The target is YqaB, a fructose-1-phosphate phosphatase from Planctomycetia. The site combines a helical face, where greasy side chains sit among charged ones, with a neighbouring, largely polar loop.

Target sequence: MHTHTWTPPAGTTGLIFDCDGTLANTMPAHYRAWTALLGRFGIPFPEPRFYAMGGMPTASIIRILAGEVGVAVPDVDAMVHEKEQTFLTLLEAVVPIEPVVGIASAHRGKLPIAVASGGYRDTITRTLDRLAIRDWFDAIVTAEDTARHKPDPDVFLEAAKRLGVESAKCVVFEDTDIGLEAARRAGMLGVDVRPWVTRV

The starting design, a helical minibinder of 73 residues: MSEKKKKVFEKIEKILDKIKDGSVDVKLNSKFLLYSYYENEILKLFEENGVDDEEFEDEMLDKLADEVVEHFS

Folding the sequences together gives this model.
Amino acid sequence: MHTHTWTPPAGTTGLIFDCDGTLANTMPAHYRAWTALLGRFGIPFPEPRFYAMGGMPTASIIRILAGEVGVAVPDVDAMVHEKEQTFLTLLEAVVPIEPVVGIASAHRGKLPIAVASGGYRDTITRTLDRLAIRDWFDAIVTAEDTARHKPDPDVFLEAAKRLGVESAKCVVFEDTDIGLEAARRAGMLGVDVRPWVTRV
Amino acid sequence: MSEKKKKVFEKIEKILDKIKDGSVDVKLNSKFLLYSYYENEILKLFEENGVDDEEFEDEMLDKLADEVVEHFS
């Protein structure tokens, strides 16, 4: 167990966690949901591209990938819904990313902590419920809560606002380049958790 | 279309024209980064001008995706 070997910089007053690939080992399940959806439309999605696009909204991924192969997307929201429903069927296999969850566990009730995700509220809350950690967080910010998406900082700024803490005194835990750039733009310290995650 | 939507549409057309002509304000070597940059600019335009019309918003983002993909094709 690699819990709480990490110590916040002096003066830190809030911790903000991404969910997918940061708290929850959900990226393999998301990739399976993507290939199930996109396979029906003949849209290729190699796994390296999936990780490179990490942090982009589901609808944005669909529009770019479909555009590349000239596939019409008459109802992107229906495709988003289908992808998210498939992902939910895969939640039973999801496990915590223990080093990151350990940091959240060590600081819950001692510092304000939040989730800030580019994912959708129903999916994120069910993921956190699967890990039995939803009630640890003082705020949960999802795609529905802000007009702009990562790498725009709005999701992290909204999280800090809900925690009642200054942005400059927050630390963000993230597993994507897009998310780390969002943290930088928010004026927050971004911690790249990818070195702590064992991929299968 | 409403006056709010017309104002926003004109600004989005200028963005699409810059992408089409290769005269973008930012030089990004990834279609994902270019899409994300202008997606957020367009979302900001919707917010600032009080546009709250899902079909119009989807149409504008579809146009952006098509133009970005074409730019890198």

All structures and binding outcomes here are computational estimates, and none has been measured.

At the start, the binder's second helix reaches from the target's Met53, Met56 and Ile64 to its loop around Arg148, while the third helix lies across the target's Arg63. Each design swaps one or more binder residues in the running best.

The effect of p.Ser36Met is predicted to be much stronger binding. The small serine in the second helix rests against the target's Pro151, whereas methionine reaches its Met56 and Pro57. The binder's Leu33 also picks up the target's Ile178. A long, flexible, nonpolar side chain probably covers this greasy patch better than a short hydroxyl can. The swap is carried forward.

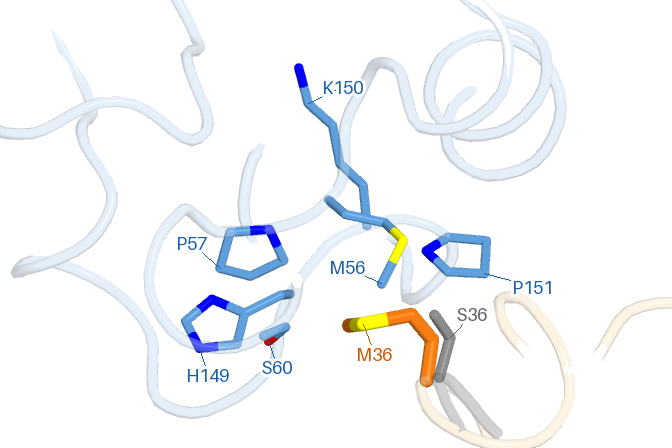
The p.Ser36Met swap near the target's Met56, Pro57 and Pro151, with the old side chain gray, the new one orange and target residues blue. Here and below, any dashes link polar atoms that lie close in one sampled model; the discussion ignores those that don't recur across predictions.

Next comes p.Ser2Thr/p.Phe32Pro/p.Gly50Glu/p.Asp58His, and predicted affinity improves. In the third helix, Asp58 forms a salt bridge with the target's Arg63 but sits near its negative Asp77. Histidine hydrogen-bonds to both and leans on the target's Val76, which plausibly turns a repulsion into an attraction. In the second helix, proline keeps Phe32's contacts with the target's Met53 and Met56 but gives up Arg49 and Ile64.

Binder loop positions 2 and 50 make no lasting contact before or after. Elsewhere, the binder's Val68 gains the target's Ile64, and its Leu33 slips from the target's Ile178. This design alone cannot credit any one swap, and all four join the running best.

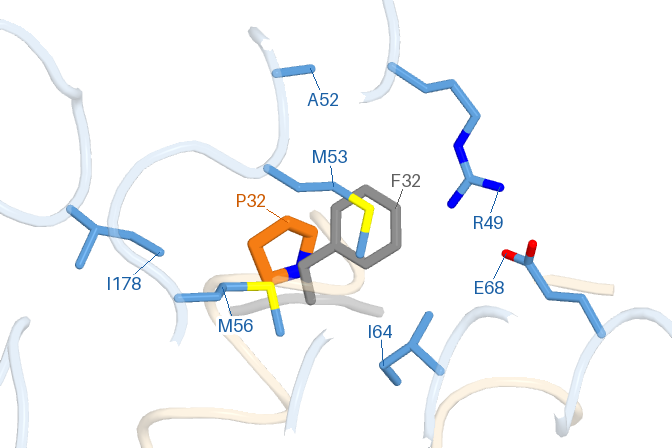
The p.Phe32Pro swap among the target's Arg49, Met53, Met56 and Ile64.

Against the target, p.Glu39Gln/p.Leu61Asn/p.Asp62Glu/p.Val69Ser is predicted to make a far worse binder. No reliable bound arrangement emerges, so only the old contacts can guide us. The binder's Glu39 hydrogen-bonds to the target's Ser60, Leu61 and Asp62 hold the target's Arg63 by packing and charge, and Val69 covers the target's Ile64, Gly67 and Glu68. Making two nonpolar contact residues polar may be costly, but the effects cannot be separated.

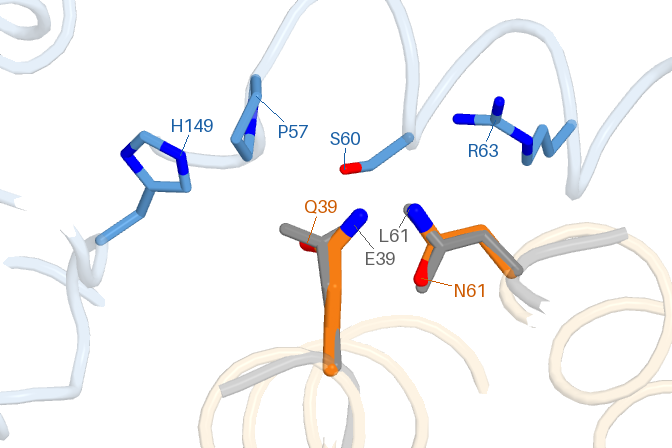
The p.Glu39Gln/p.Leu61Asn swaps, overlaid on the earlier design's pose, near the target's Ser60 and Arg63.

Applied to the running best, p.Lys6Gln/p.Lys31Val/p.Phe46Ala is expected to disfavor binding. Lys31, in the second helix, forms a salt bridge with the target's Glu68, though it also lies near the target's positive Arg49. Valine trades both interactions for contact with the target's Ile64. Binder positions 6 and 46 stay off the interface, but removing a large phenylalanine could affect the binder's own fold, so valine need not be the cause.

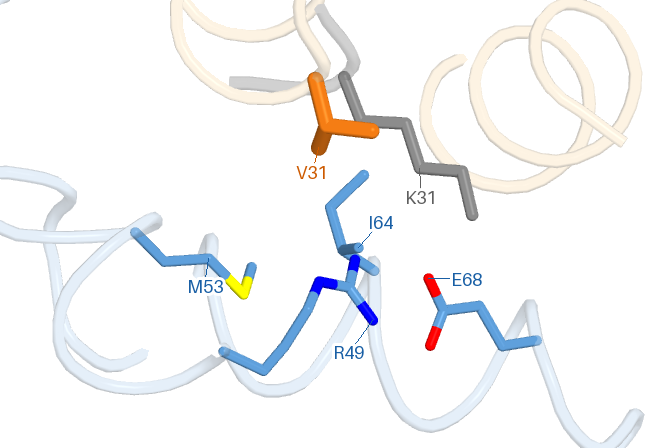
The p.Lys31Val swap beside the target's Arg49, Ile64 and Glu68.

Relative to the running best, p.Ala65Ile makes the modelled interaction much weaker. Ala65, in the third helix, sits against the target's Arg63, and with isoleucine the binder cannot be placed with confidence. The branched side chain may be hard to accommodate with the rest of the interface as it stands, though there are no new contacts to confirm that.

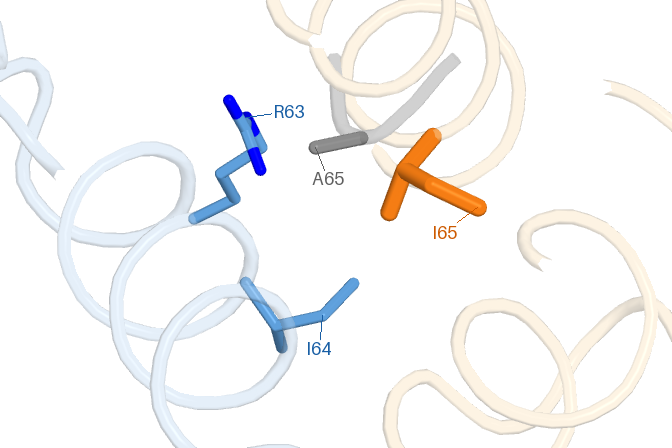
The p.Ala65Ile swap, overlaid on the earlier design's pose, with the target's Arg63 and Ile64.

With p.Pro32Gln/p.Met36Ala/p.Ala65Leu, binding is expected to get far weaker. Beforehand, the binder's Pro32 and Met36 together cover the target's Met53, Met56, Pro57 and Pro151, and Ala65 meets the target's Arg63. Afterwards, the binder's position is uncertain. A polar glutamine and a short alanine probably cover the greasy patch poorly, and the bulkier leucine may contribute.

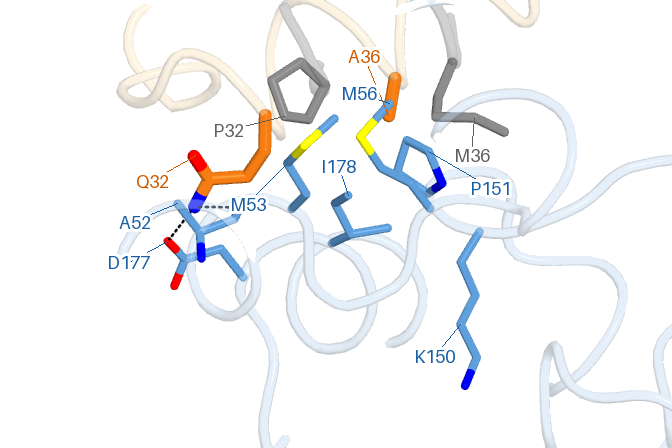
The p.Pro32Gln/p.Met36Ala swaps near the target's Met53, Met56 and Pro151.

The next design carries p.Ser23Asp, and computed affinity falls sharply. Ser23 lies in a binder loop with no persistent target contact, yet the variant yields no trustworthy complex. The contacts do not explain this result.

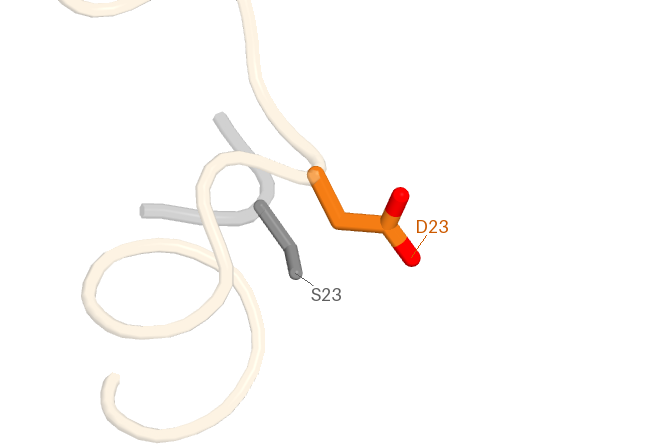
The p.Ser23Asp swap, overlaid on the earlier design's pose, with no target residue close enough to draw.

The combination p.Tyr37Phe/p.Leu43Phe/p.Glu47Ala makes for a much poorer predicted binder. All three positions are in the second helix. Tyr37 only grazes the target's Arg185, Leu43 brushes the target's Ala147 and His149, and Glu47 forms a salt bridge with the target's Arg148. Alanine cannot keep that charge pair, which is one possible cause, but without a dependable new structure the phenylalanines remain suspects too.

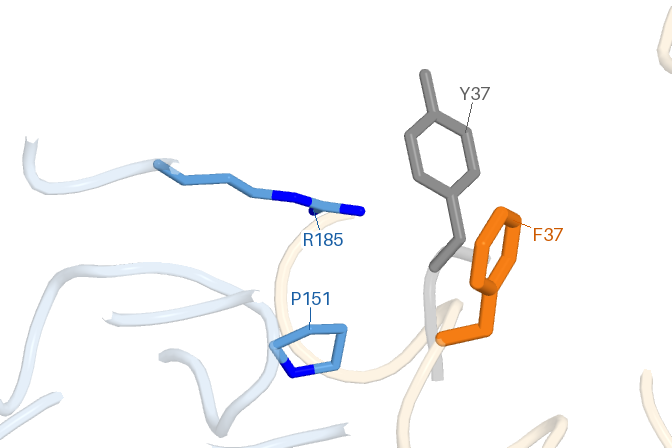
The p.Tyr37Phe swap, overlaid on the earlier design's pose, with the target's Pro151 and Arg185.

Applied to the running best, p.Lys31Ile disfavors binding in the prediction. Like valine earlier, isoleucine settles against the target's Ile64 and gives up the salt bridge to its Glu68. This time the swap stands alone, suggesting that in this setting the charge pair is worth more than the new packing and the relief from the target's Arg49.

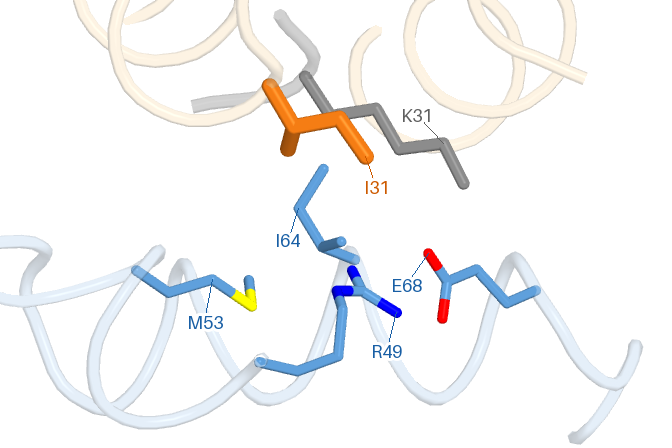
The p.Lys31Ile swap beside the target's Arg49, Ile64 and Glu68.

Compared with the running best, p.Pro32Ile/p.Met36Phe/p.Glu54Asp/p.His58Asn makes the computed interaction far weaker. No convincing docked arrangement remains. Binder positions 32 and 36 stay nonpolar, so shape may matter around the target's Met56. Asparagine may also fail to reproduce His58's hold on the target's Arg63, Val76 and Asp77, while binder position 54, already near that aspartate, stays negative.

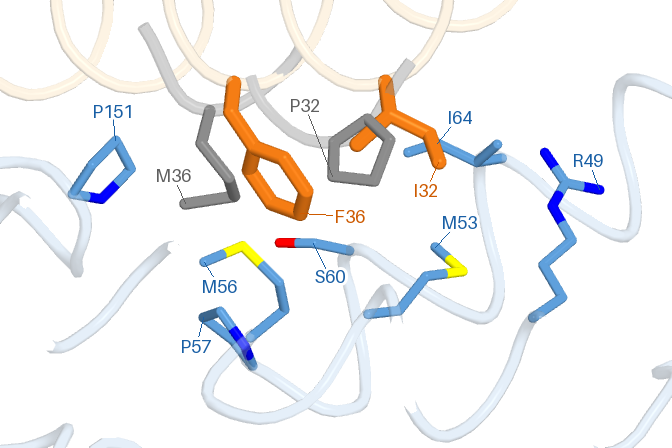
The p.Pro32Ile/p.Met36Phe swaps among the target's Met53, Met56, Pro57 and Pro151.

The predicted effect of p.Asp66Asn is that binding gets neither stronger nor weaker. At this third-helix position, both side chains just skim the target's Gly67, so the charge seems to matter little. The running best keeps its aspartate.

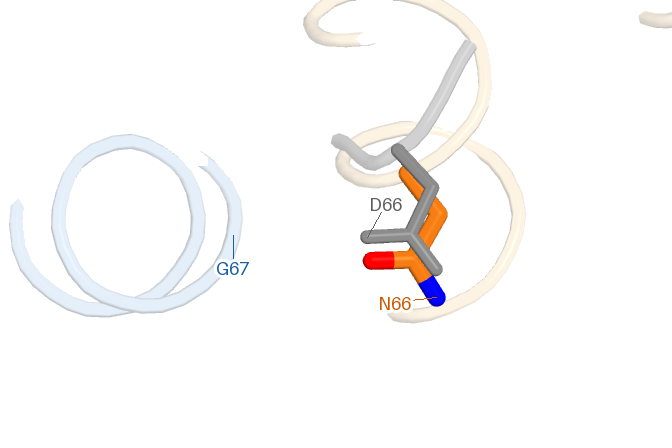
The p.Asp66Asn swap next to the target's Gly67.

Next is p.Lys31Arg/p.Glu47Tyr/p.Asp62Ala, and predicted affinity worsens greatly. Each original residue makes a salt bridge, to the target's Glu68, Arg148 and Arg63 respectively. Arginine keeps the positive charge, but tyrosine and alanine remove the acidic partners of the target's arginines. That loss is a reasonable guess at the cause, although the new complex is too uncertain to inspect.

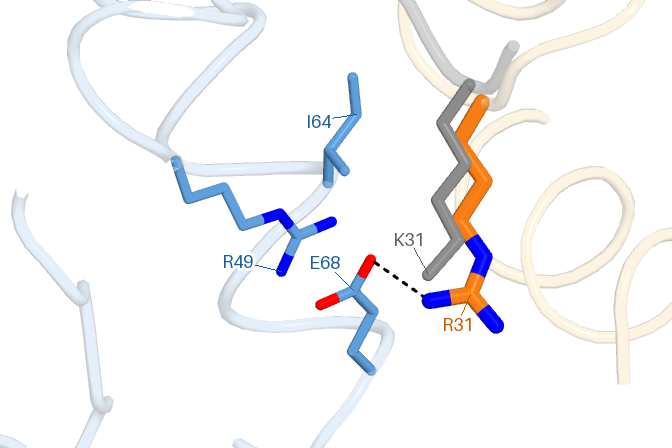
The p.Lys31Arg swap with the target's Arg49, Ile64 and Glu68.

Against the target, p.Tyr35Gly/p.Leu43Phe/p.Lys44Arg/p.Asp62Lys is expected to make a far worse binder. It finds no well-defined placement. Glycine removes the ring that Tyr35 lays on the target's Ser60 and Ile64, and it tends to loosen helices. Lysine at binder position 62 puts a like charge where the target's Arg63 has had an acidic partner. Either seems a likelier cause than the swaps at 43 and 44, where the old residues only brush the target's loop.

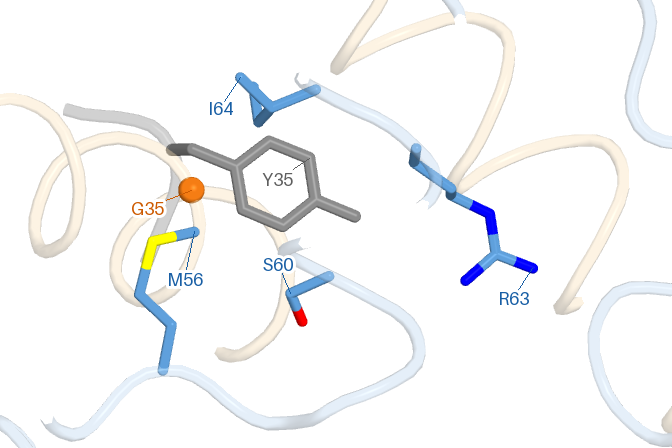
The p.Tyr35Gly swap, overlaid on the earlier design's pose, near the target's Ser60, Arg63 and Ile64.

Applied to the running best, p.His58Asp is predicted to disfavor binding. Restoring the original aspartate recovers the salt bridge with the target's Arg63, but loses the packing on its Val76 and replaces the hydrogen bond to its Asp77 with neighbouring negative charges. This reversal isolates one of the earlier swaps and supports histidine on its own merits. A salt bridge can apparently be a poor bargain when a like charge sits next door.

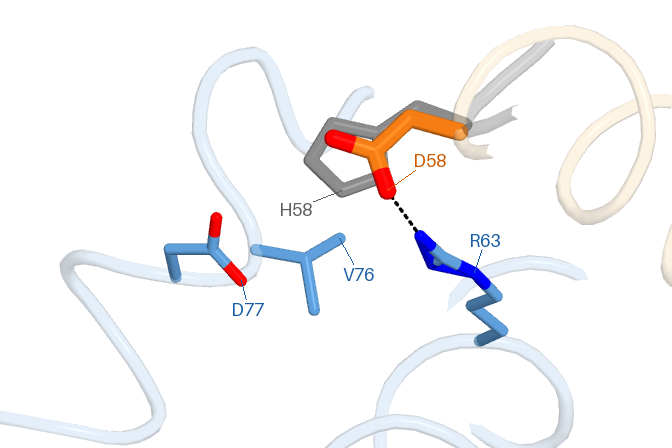
The p.His58Asp swap among the target's Arg63, Val76 and Asp77.

Relative to the running best, p.Lys31Val/p.Leu33Ala/p.Ala65Ile makes the modelled interaction stronger. Val31 rests against the target's Glu68 in place of the salt bridge, Ala33 drops leucine's faint touch on the target's Ile178, and Ile65 extends alanine's contact with the target's Arg63 to its Ile64. Binder neighbours shift too. Pro32 leaves the target's Met56, Met36 leaves the target's Pro57 and Pro151, and both gain its Ile64, while Tyr35 gains its Arg63.

Ile65 alone fares badly, and Val31 appears in an earlier losing design, so the swaps seem to depend on their company. Perhaps together they let the binder settle around the target's Arg63 and Ile64. All three are kept.

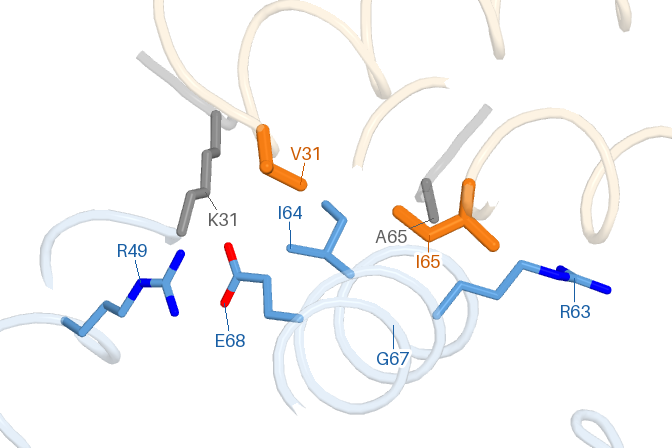
The p.Lys31Val/p.Ala65Ile swaps with the target's Arg63, Ile64 and Glu68.

That design is the best overall, with a confidently modelled interface and far better predicted binding than the start. It carries p.Ser2Thr/p.Lys31Val/p.Phe32Pro/p.Leu33Ala/p.Ser36Met/p.Gly50Glu/p.Asp58His/p.Ala65Ile.

Final sequence: MTEKKKKVFEKIEKILDKIKDGSVDVKLNSVPALYMYYENEILKLFEENEVDDEEFEHEMLDKLIDEVVEHFS

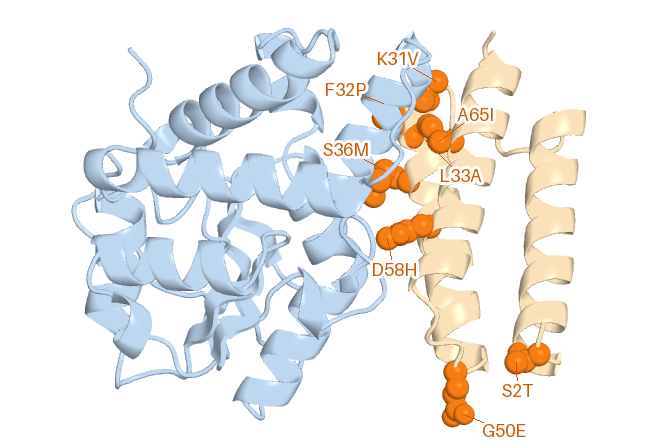
The whole final complex, with the target pale blue, the binder pale orange and side chains that differ from the start as orange spheres.

For this target, the predictions favor a nonpolar centre with well-matched polar edges. The binder's Pro32, Tyr35, Met36 and Ile65 gather around the target's Ile64, with the flexible methionine also reaching its Met56. The target's Arg63 suits packing from binder positions 35, 61 and 65, plus an acid at 62. Beside the target's Asp77, histidine is preferred to aspartate at binder position 58. Met36 and His58 have the most direct support, from single swaps. The modelled interface also keeps hydrogen bonds from the binder's Glu39 to the target's Ser60 and from Asn40 to the target's His149 and Asp152, along with Glu47's salt bridge to the target's Arg148.

The predictions disfavor designs that strip side chains from binder positions 35 or 36, make 61 and 69 polar, or remove the acids at 47 and 62, though that evidence comes from grouped swaps. They also caution against adding a branched nonpolar residue at 31 or 65 in isolation: Val31 and Ile65 are favored only as a package with Ala33.